# Redesigning a nanobody against YoeB

The target is the endoribonuclease YoeB from Selenomonas: MKVDNIVFTPESKSDLEYWRSIQAWKTMDRIKALIQDTVQNGYGGIGKPEPLKEKRFQGSWSKRINKEHRLIFRIRNNTLEIVSCRTHYGR

The starting nanobody, numbered sequentially along its chain: QVQLVESGGGLVQAGDSLRLSCAASGRTSSLNAMGWFRQAPGKERERVASIYLFGLITDYADSVKGRFTISRDNAKRTLYLQMNTLKPEDTAVYYCAAKEGEEYDYWGQGTQVTVSS

Structure prediction before any mutation:
């Protein structure tokens, strides 16, 4: 599987803006490393990749950013779509 | 609308360095990515390098990894391609491009790079 294009969803852009706004540079570096690894290794590689079982995430996988947060992504047509990079809590 | 204007191309010898510039104007805040593409005579246009989201992610074609560096000056709204250790196979028209979504929809007119042996 060869990735030659990356797309960030509105949610993932907002997540990255959040991390930048609080100067979470270690988190930003980890997200960068996960994305670069995913371009090379797809659904394998670092971050303990796991497929997501929920139907709304069909075809998506996660890679671990830290204890609280996951990178949610999917690959289709040689495009890596970054869906989310911050776990959102809410009820 | 986004407008892109390339500069910095020219004729150089193998082993030389060259820096391309791309001035961006218009509504650049919505861009997902910018990149450099090239097209040699008789060949399809190929991606050379991409830069995403404020410079967070860069990505390179295998043929240029370690030799070319993409960067962006956000204050000047200018994209750069630093090309080191140039080879005759790098000869091509180089295009600056940008995308808001999945596809690159904004393109410059191109700048010629010729590397003689």
């Amino acid at each position: 599987m060869k990735v030659d294009n990356i797309v960030f969803t509105p949610e993932s852009k907002s997540d990255l803006e959040y991390w930048r706004s609080i100067q979470a540079w270690k988190t930003m570096d980890r997200i960068k490393a996960l994305i670069q690894d995913t371009v090379q290794n797809g659904y394998g590689g670092i971050g303990k990749p796991e497929p997501l079982k929920e139907k709304r995430f069909q075809g998506s996988w996660s890679k671990r950013i830290n204890k609280e947060h996951r990178l949610i992504f999917r690959i289709r047509n040689n495009t890596l779509e970054i869906v989310s990079c911050r776990t959102h809590y809410g009820r | 609308q986004v407008q892109l204007v390339e500069s910095g191309g020219g004729l150089v010898q193998a082993g030389d360095s060259l820096r391309l510039s791309c001035a961006a104007s218009g509504r650049t805040s919505s861009l997902n990515a910018m990149g450099w593409f090239r097209q040699a005579p008789g060949k399809e246009r190929e991606r050379v390098a991409s830069i995403y989201l404020f410079g967070l992610i860069t990505d390179y074609a295998d043929s240029v990894k370690g030799r070319f560096t993409i960067s962006r000056d956000n204050a000047k709204r200018t994209l750069y391609l630093q090309m080191n250790t140039l080879k005759p196979e790098d000869t091509a028209v180089y295009y600056c491009a940008a995308k808001e979504g999945e596809e690159y929809d904004y393109w410059g007119q191109g700048t010629q790079v010729t590397v003689s042996s």

The binder's CDR2 loop rests on the target's strand residues Ile6 and Phe8 and helix residues Lys13, Leu16, Lys32 and Ile35. CDR3 meets the target's strands at Asn5, Ile6, Val7 and Thr79. Every structure and binding effect here is computed, not measured.

## S30R/L53I

How should S30R/L53I rank against the starting design? Below it in predicted binding. The binder's Ser30 (CDR1) only grazes target Lys13, while Leu53 (CDR2) lies against Phe8 and Lys13. The candidate cannot be placed reliably, and either swap could be responsible.

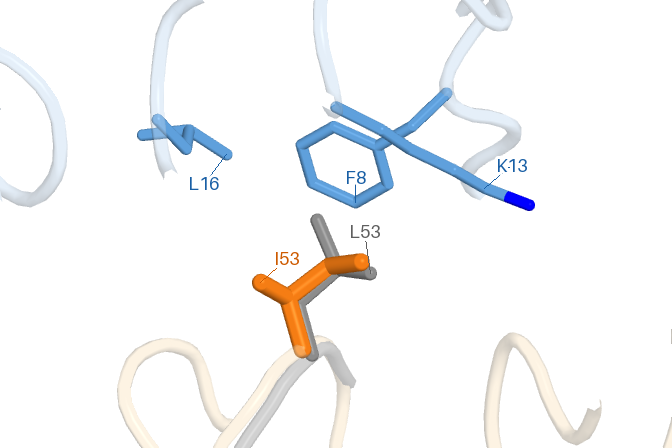
L53I near target Phe8, Lys13 and Leu16, with the old side chain gray, the new one orange and target residues blue. These views use one predicted model apiece and draw its polar contacts as dashes; the description keeps to bonds found in a majority of the models.

## N32L/F54Y

Does N32L/F54Y make the binder stickier? No, it is predicted to be less sticky. The binder's Asn32 (CDR1) brushes target Ile6, Val7, Phe8 and Lys13, and Phe54 (CDR2) brushes Arg20. The new binding position is uncertain, and such light contacts do not explain the loss.

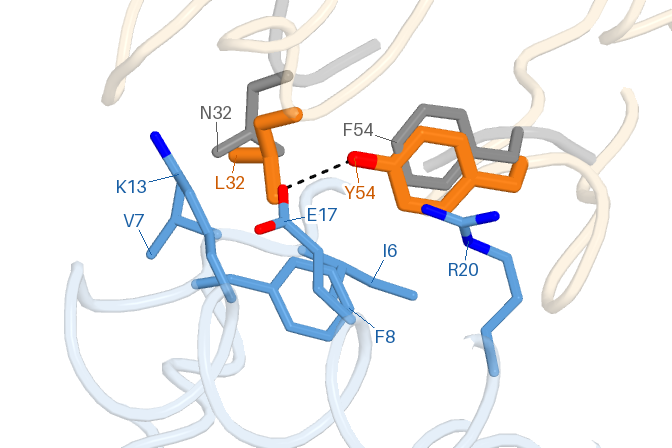
N32L/F54Y near target Val7, Phe8, Lys13 and Arg20.

## L53K

Does L53K strengthen binding? No, predicted binding stays about the same. The binder's Lys53 keeps contact with target Lys13 but leaves Phe8. Binder Ile57 loses Lys32, while Ser30 and Tyr52 gain hydrogen bonds and Phe54 reaches Leu16, perhaps compensating. The starting design remains the current lead.

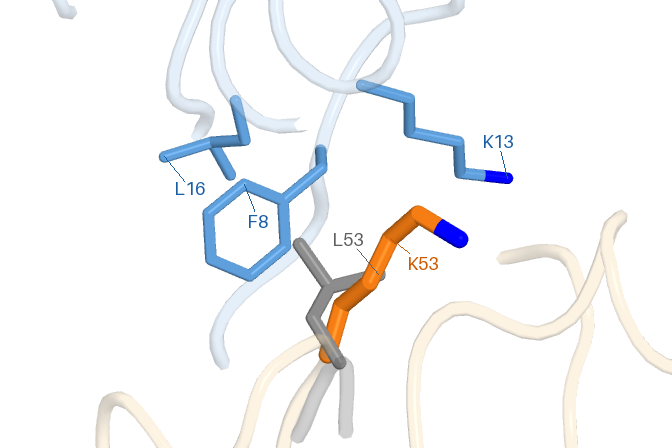
L53K near target Phe8, Lys13 and Leu16.

## G101R/E102Y

Does G101R/E102Y bind more tightly than the current lead? Yes, far more tightly in the prediction, and both CDR3 swaps are carried forward. Where the binder's Gly101 hardly reached target Val7, arginine forms a salt bridge with Glu81. Tyr102 keeps the Val7 contact and the backbone hydrogen bond to Asn5, and bonds to Glu81 instead of Thr79. Binder Phe54 also gains Leu16 and Met28, and Ser30's backbone bonds to Lys13. Removing an acid and adding a base plausibly suits Glu81, though neither swap is isolated.

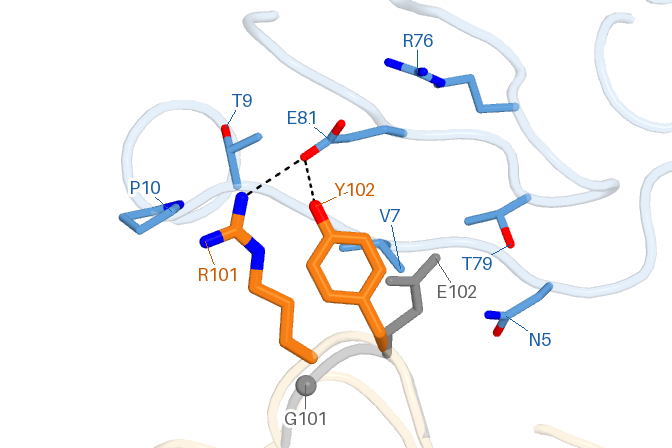
G101R/E102Y near target Asn5, Val7, Thr79 and Glu81.

## F54L/Y102D

Should F54L/Y102D be prioritized? No, predicted binding falls steeply, and no dependable arrangement emerges. The binder gives up one ring against target Leu16, Arg20 and Met28, and another against Val7. Aspartate cannot replace tyrosine's hydrogen bond donor and may also repel Glu81.

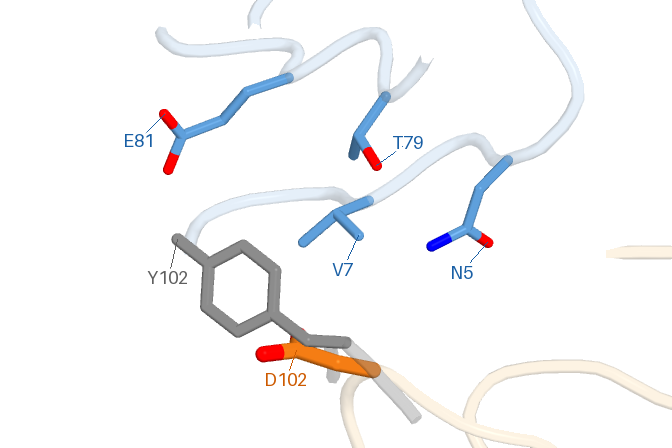
Y102D near target Asn5, Val7, Thr79 and Glu81.

## N32L/L56W

Where should N32L/L56W rank against the current lead? Far below it in predicted binding. In CDR2, the binder's Trp56 trades target Phe8 for Met28, Ile31 and Lys32, keeping Leu16. Leu32 touches Val7 and Phe8 but cannot make asparagine's hydrogen bond to the Phe8 backbone. The Ser30 bond and Arg101 salt bridge also vanish, and these polar losses may outweigh the added packing.

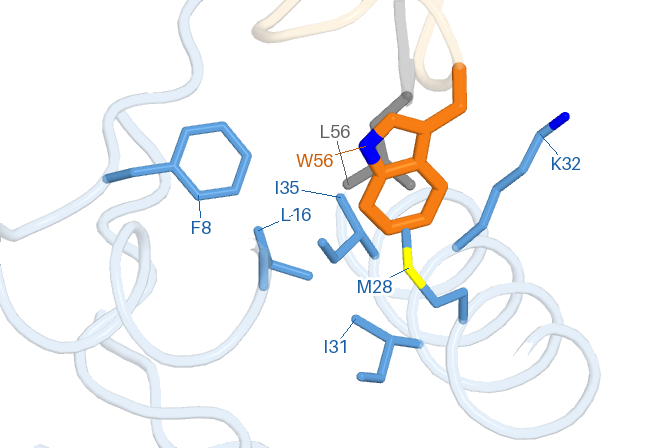
L56W near target Phe8, Leu16, Met28, Ile31 and Lys32.

## F54S/R101Y

Does F54S/R101Y make the binder stickier? No, it is predicted to be about equally sticky, and is not kept. The binder's Ser54 lets go of target Leu16, Arg20 and Met28. Tyr101 replaces the Glu81 salt bridge with a hydrogen bond and lies against Val7 and Thr9, possibly offsetting that loss.

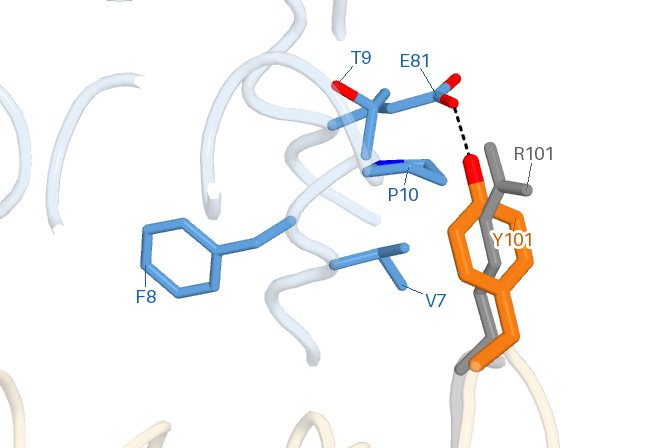
R101Y near target Val7, Thr9 and Glu81.

## L53W

Does L53W strengthen binding? No, predicted binding gets much weaker, and the binder's placement becomes unreliable. Its Leu53 fits against target Phe8 and Lys13, where tryptophan's rigid double ring is probably too bulky.

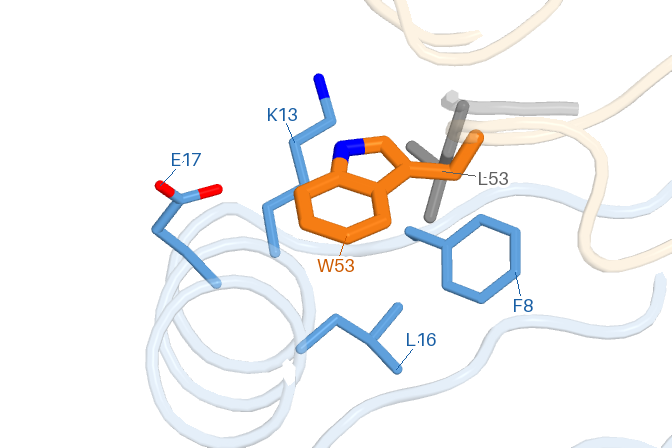
L53W near target Phe8, Lys13, Leu16 and Glu17.

## L53F/Y102V

Does L53F/Y102V bind more tightly? No, it is expected to bind far less tightly, with no trustworthy structure. The binder's Phe53 may crowd target Phe8 and Lys13, while Val102 lacks the hydroxyl that bonded to Glu81. Their effects cannot be separated.

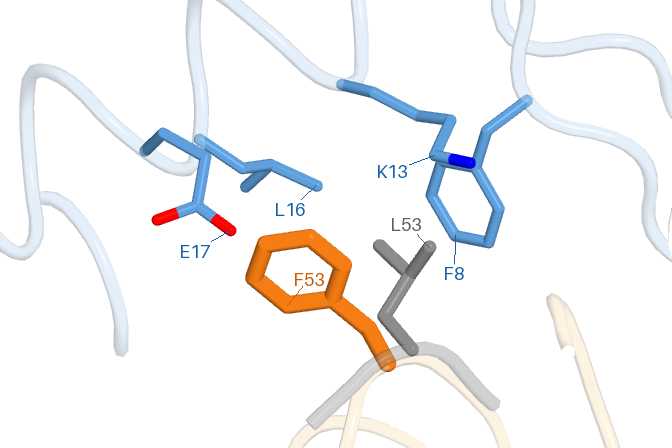
L53F near target Phe8, Lys13, Leu16 and Glu17.

## Y52F/F54E

Does Y52F/F54E deserve priority? No, computed binding drops sharply and the complex is poorly defined. The binder's Tyr52 (CDR2) covers target Ile6 and Phe8 and bonds to the Ile6 backbone; phenylalanine lacks its hydroxyl. Glu54 brings charge toward nonpolar Leu16 and Met28, which may be costly despite nearby Arg20.

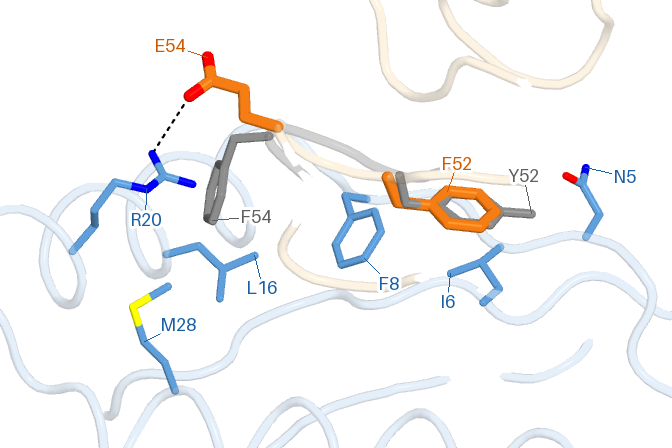
Y52F/F54E near target Ile6, Phe8, Leu16, Arg20 and Met28.

## K99R

How should K99R rank? Below the current lead in predicted binding. In CDR3, the binder's Arg99 preserves lysine's hydrogen bonds to target Asn5 and the Ile6 backbone. However, Leu56 loses Phe8, Arg101 its salt bridge, and Tyr102 its bond to Asn5. The broader arginine tip seems to disturb other contacts.

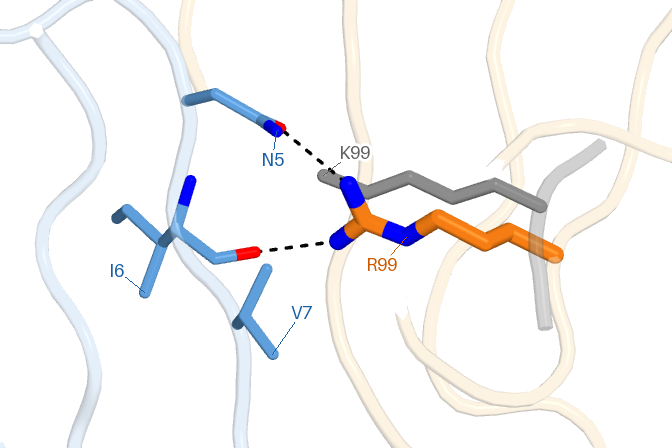
K99R near target Asn5, Ile6 and Val7.

## K99R/R101G

Does K99R/R101G make the binder stickier? No, much less sticky by prediction. The binder's Arg99 again bonds to target Asn5 and Ile6, but Gly101 makes no lasting contact, Ser30 loses its bond to Lys13 and Asn32 leaves Phe8. The drop exceeds that of K99R alone, suggesting that the side chain at 101 helps here.

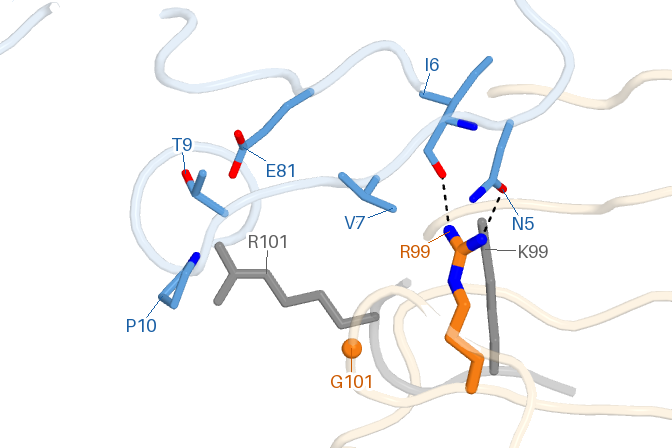
K99R/R101G near target Asn5, Ile6, Val7 and Glu81.

## N32L/K99Y

Does N32L/K99Y strengthen binding? No, modelled binding weakens greatly, with no clear placement. The swaps remove two binder side chains that hydrogen bond to the target's strand: Asn32 at Phe8, and Lys99 at Asn5 and Ile6. Leucine and tyrosine probably cannot reproduce that pattern.

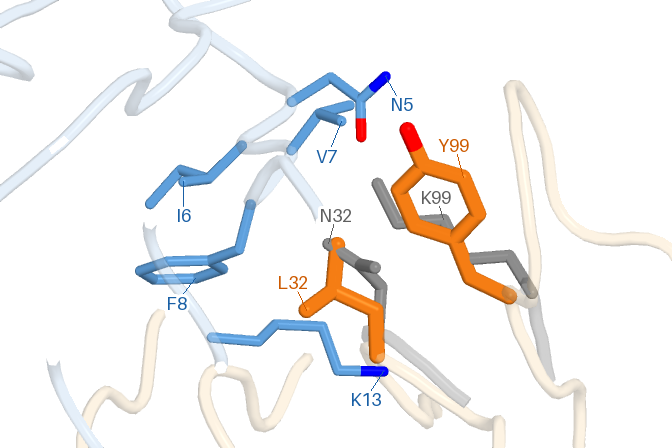
N32L/K99Y laid onto the earlier design's pose, near target Asn5, Ile6 and Phe8.

## L56F

Does L56F bind more tightly? Yes, it is predicted to, and it becomes the current lead. The binder's Leu56 touched target Phe8 and Leu16; phenylalanine spans Leu16, Met28, Ile31 and Lys32, probably filling this largely nonpolar helical patch better. The binder shifts: framework Arg47 engages Asp4, Asn32 moves from Phe8 to bond with Lys13, and Ser30 loses its bond.

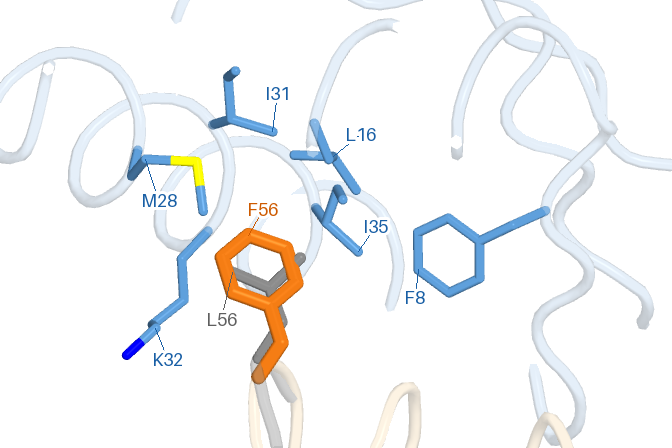
L56F near target Leu16, Met28, Ile31 and Lys32.

## F56Y/I57E

Should F56Y/I57E be prioritized? No, predicted binding falls steeply, and the binding position is in doubt. The binder's Tyr56 adds a hydroxyl at the helical patch, while Glu57 replaces an isoleucine resting on target Lys32 and Ile35. Burying either polar group could be costly.

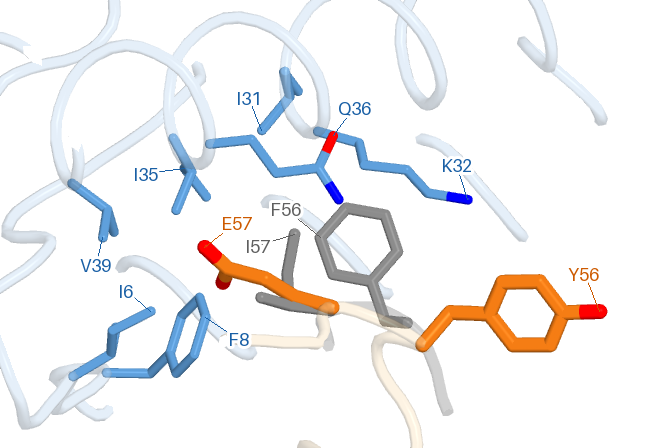
F56Y/I57E laid onto the earlier design's pose, near target Ile31, Lys32 and Ile35.

## Y52F/R101G

Where should Y52F/R101G rank? Below the current lead in predicted binding. The binder's Phe52 still covers target Ile6 and Phe8 but loses the bond to Ile6. Arg101 by now only skims Val7, as does glycine. Other hydrogen bonds rearrange, with Lys99 losing Asn5 and Tyr102 gaining Glu81. The missing hydroxyl is a plausible but unproven cause.

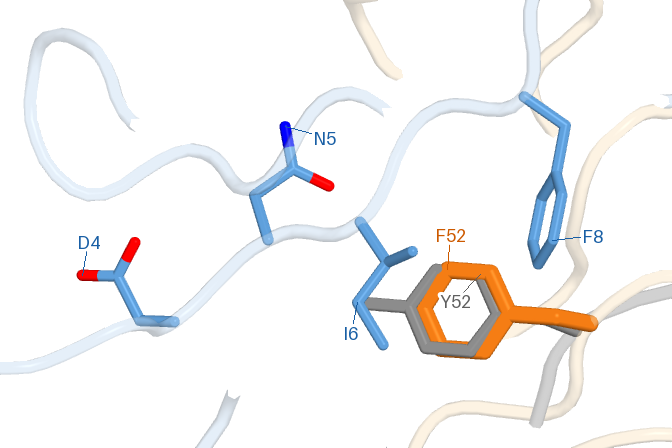
Y52F near target Asn5, Ile6 and Phe8.

## F56W/I57E

Does F56W/I57E make the binder stickier? No, it is modelled as far less sticky, and sits differently. The binder's Trp56 leaves target Met28, Ile31 and Lys32 for Phe8, Lys13 and Glu17, retaining Leu16. Glu57 abandons Lys32 and Ile35 for a salt bridge with Arg20, close to the like charge of Glu17. The new contacts apparently cannot replace the old.

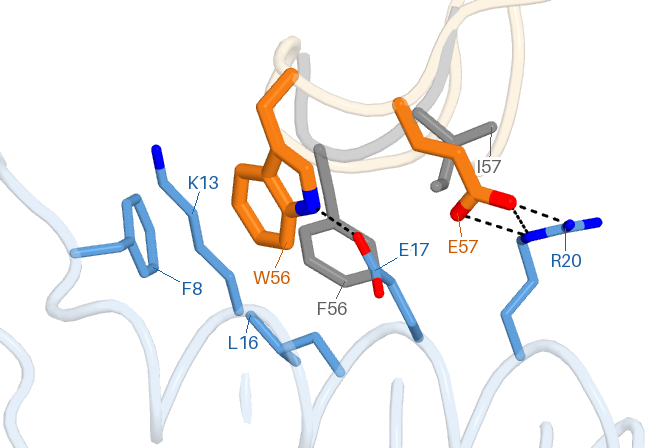
F56W/I57E near target Phe8, Lys13, Leu16, Glu17 and Arg20, with the old binder laid onto the new pose.

## I57L/R101S

Does I57L/R101S strengthen binding? Yes, predicted binding strengthens, and both swaps are kept. The binder's Leu57 rests on target Gln36 instead of Lys32 and Ile35, while Ser101, like arginine, only skims Val7. Arg47 releases Asp4, Asn32 returns from Lys13 to Val7 and the Phe8 backbone, and Ser30 regains Lys13. This reseating of CDR1 may explain the gain, but neither swap can be credited alone.

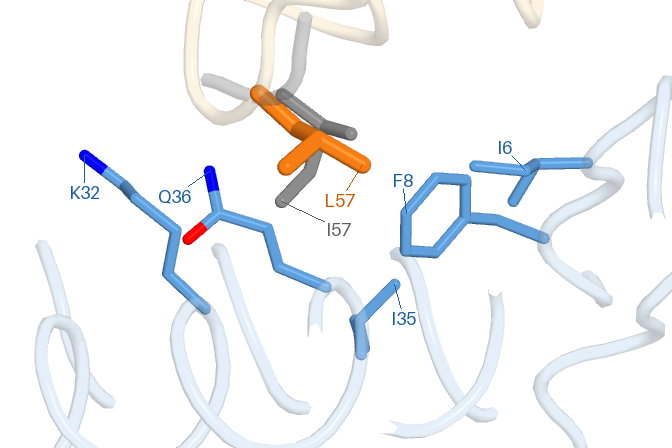
I57L near target Lys32, Ile35 and Gln36.

## S30H/F54P

Does S30H/F54P bind more tightly? No, far less tightly in the prediction. The binder's His30 loses the backbone bond to target Lys13, and Pro54 loses Arg20 and Met28. Although Tyr52 recovers its bond to Ile6, Asn32 and Phe56 also shed packing. Proline's constrained backbone may distort CDR2, though histidine could share the blame.

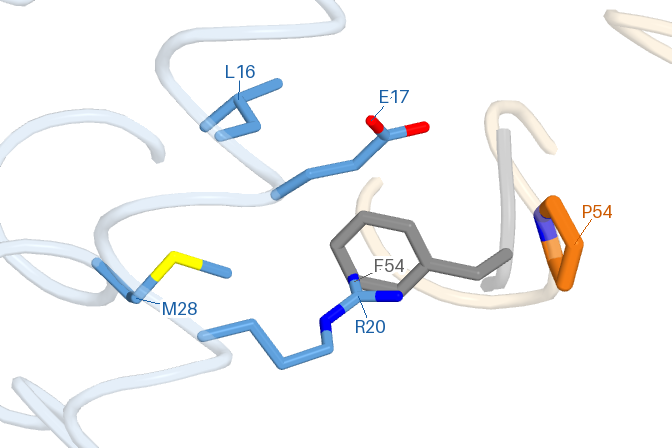
F54P near target Leu16, Arg20 and Met28.

## What the predictions favor

The best design carries L56F/I57L/G101S/E102Y. It is predicted to bind far better than the start, with a confidently modelled interface.

Its sequence: QVQLVESGGGLVQAGDSLRLSCAASGRTSSLNAMGWFRQAPGKERERVASIYLFGFLTDYADSVKGRFTISRDNAKRTLYLQMNTLKPEDTAVYYCAAKESYEYDYWGQGTQVTVSS

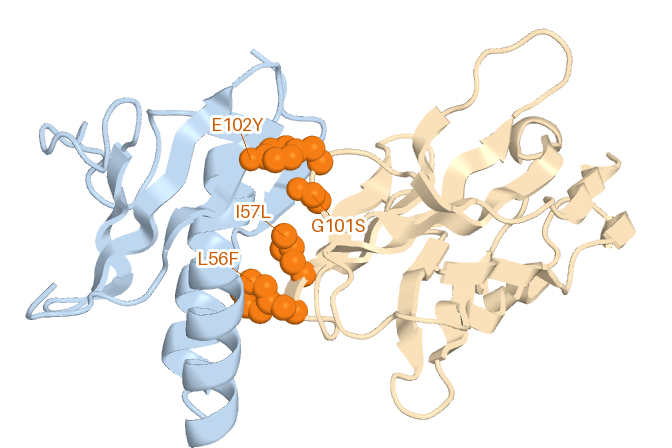
The final complex, with the target pale blue, the binder pale orange and side chains that differ from the start as orange spheres.

Against the target's helices, the predictions favor nonpolar CDR2 side chains of the right size. The clearest case is binder Phe56, covering Phe8, Leu16, Met28, Ile31 and Lys32. Leu57 lies beside Gln36, Phe54 against Arg20 and Met28, and Leu53 against Phe8 and Lys13, where lysine is also tolerated.

Along the target's strands, they favor hydrogen bonding combined with aromatic packing: binder Asn32 at the Phe8 backbone, Lys99 at Asn5 and Ile6, Tyr52 over Ile6 and Phe8, and Tyr102 across Val7, Thr79 and Glu81. Ser30's backbone holds Lys13, while position 101 need not keep a salt bridge.

The clearest things to avoid in the binder are tryptophan at 53 and arginine at 99. Leucine at 32, tryptophan or tyrosine at 56, and acids at 54, 57 or 102 also look unfavorable, though they are introduced only alongside other swaps.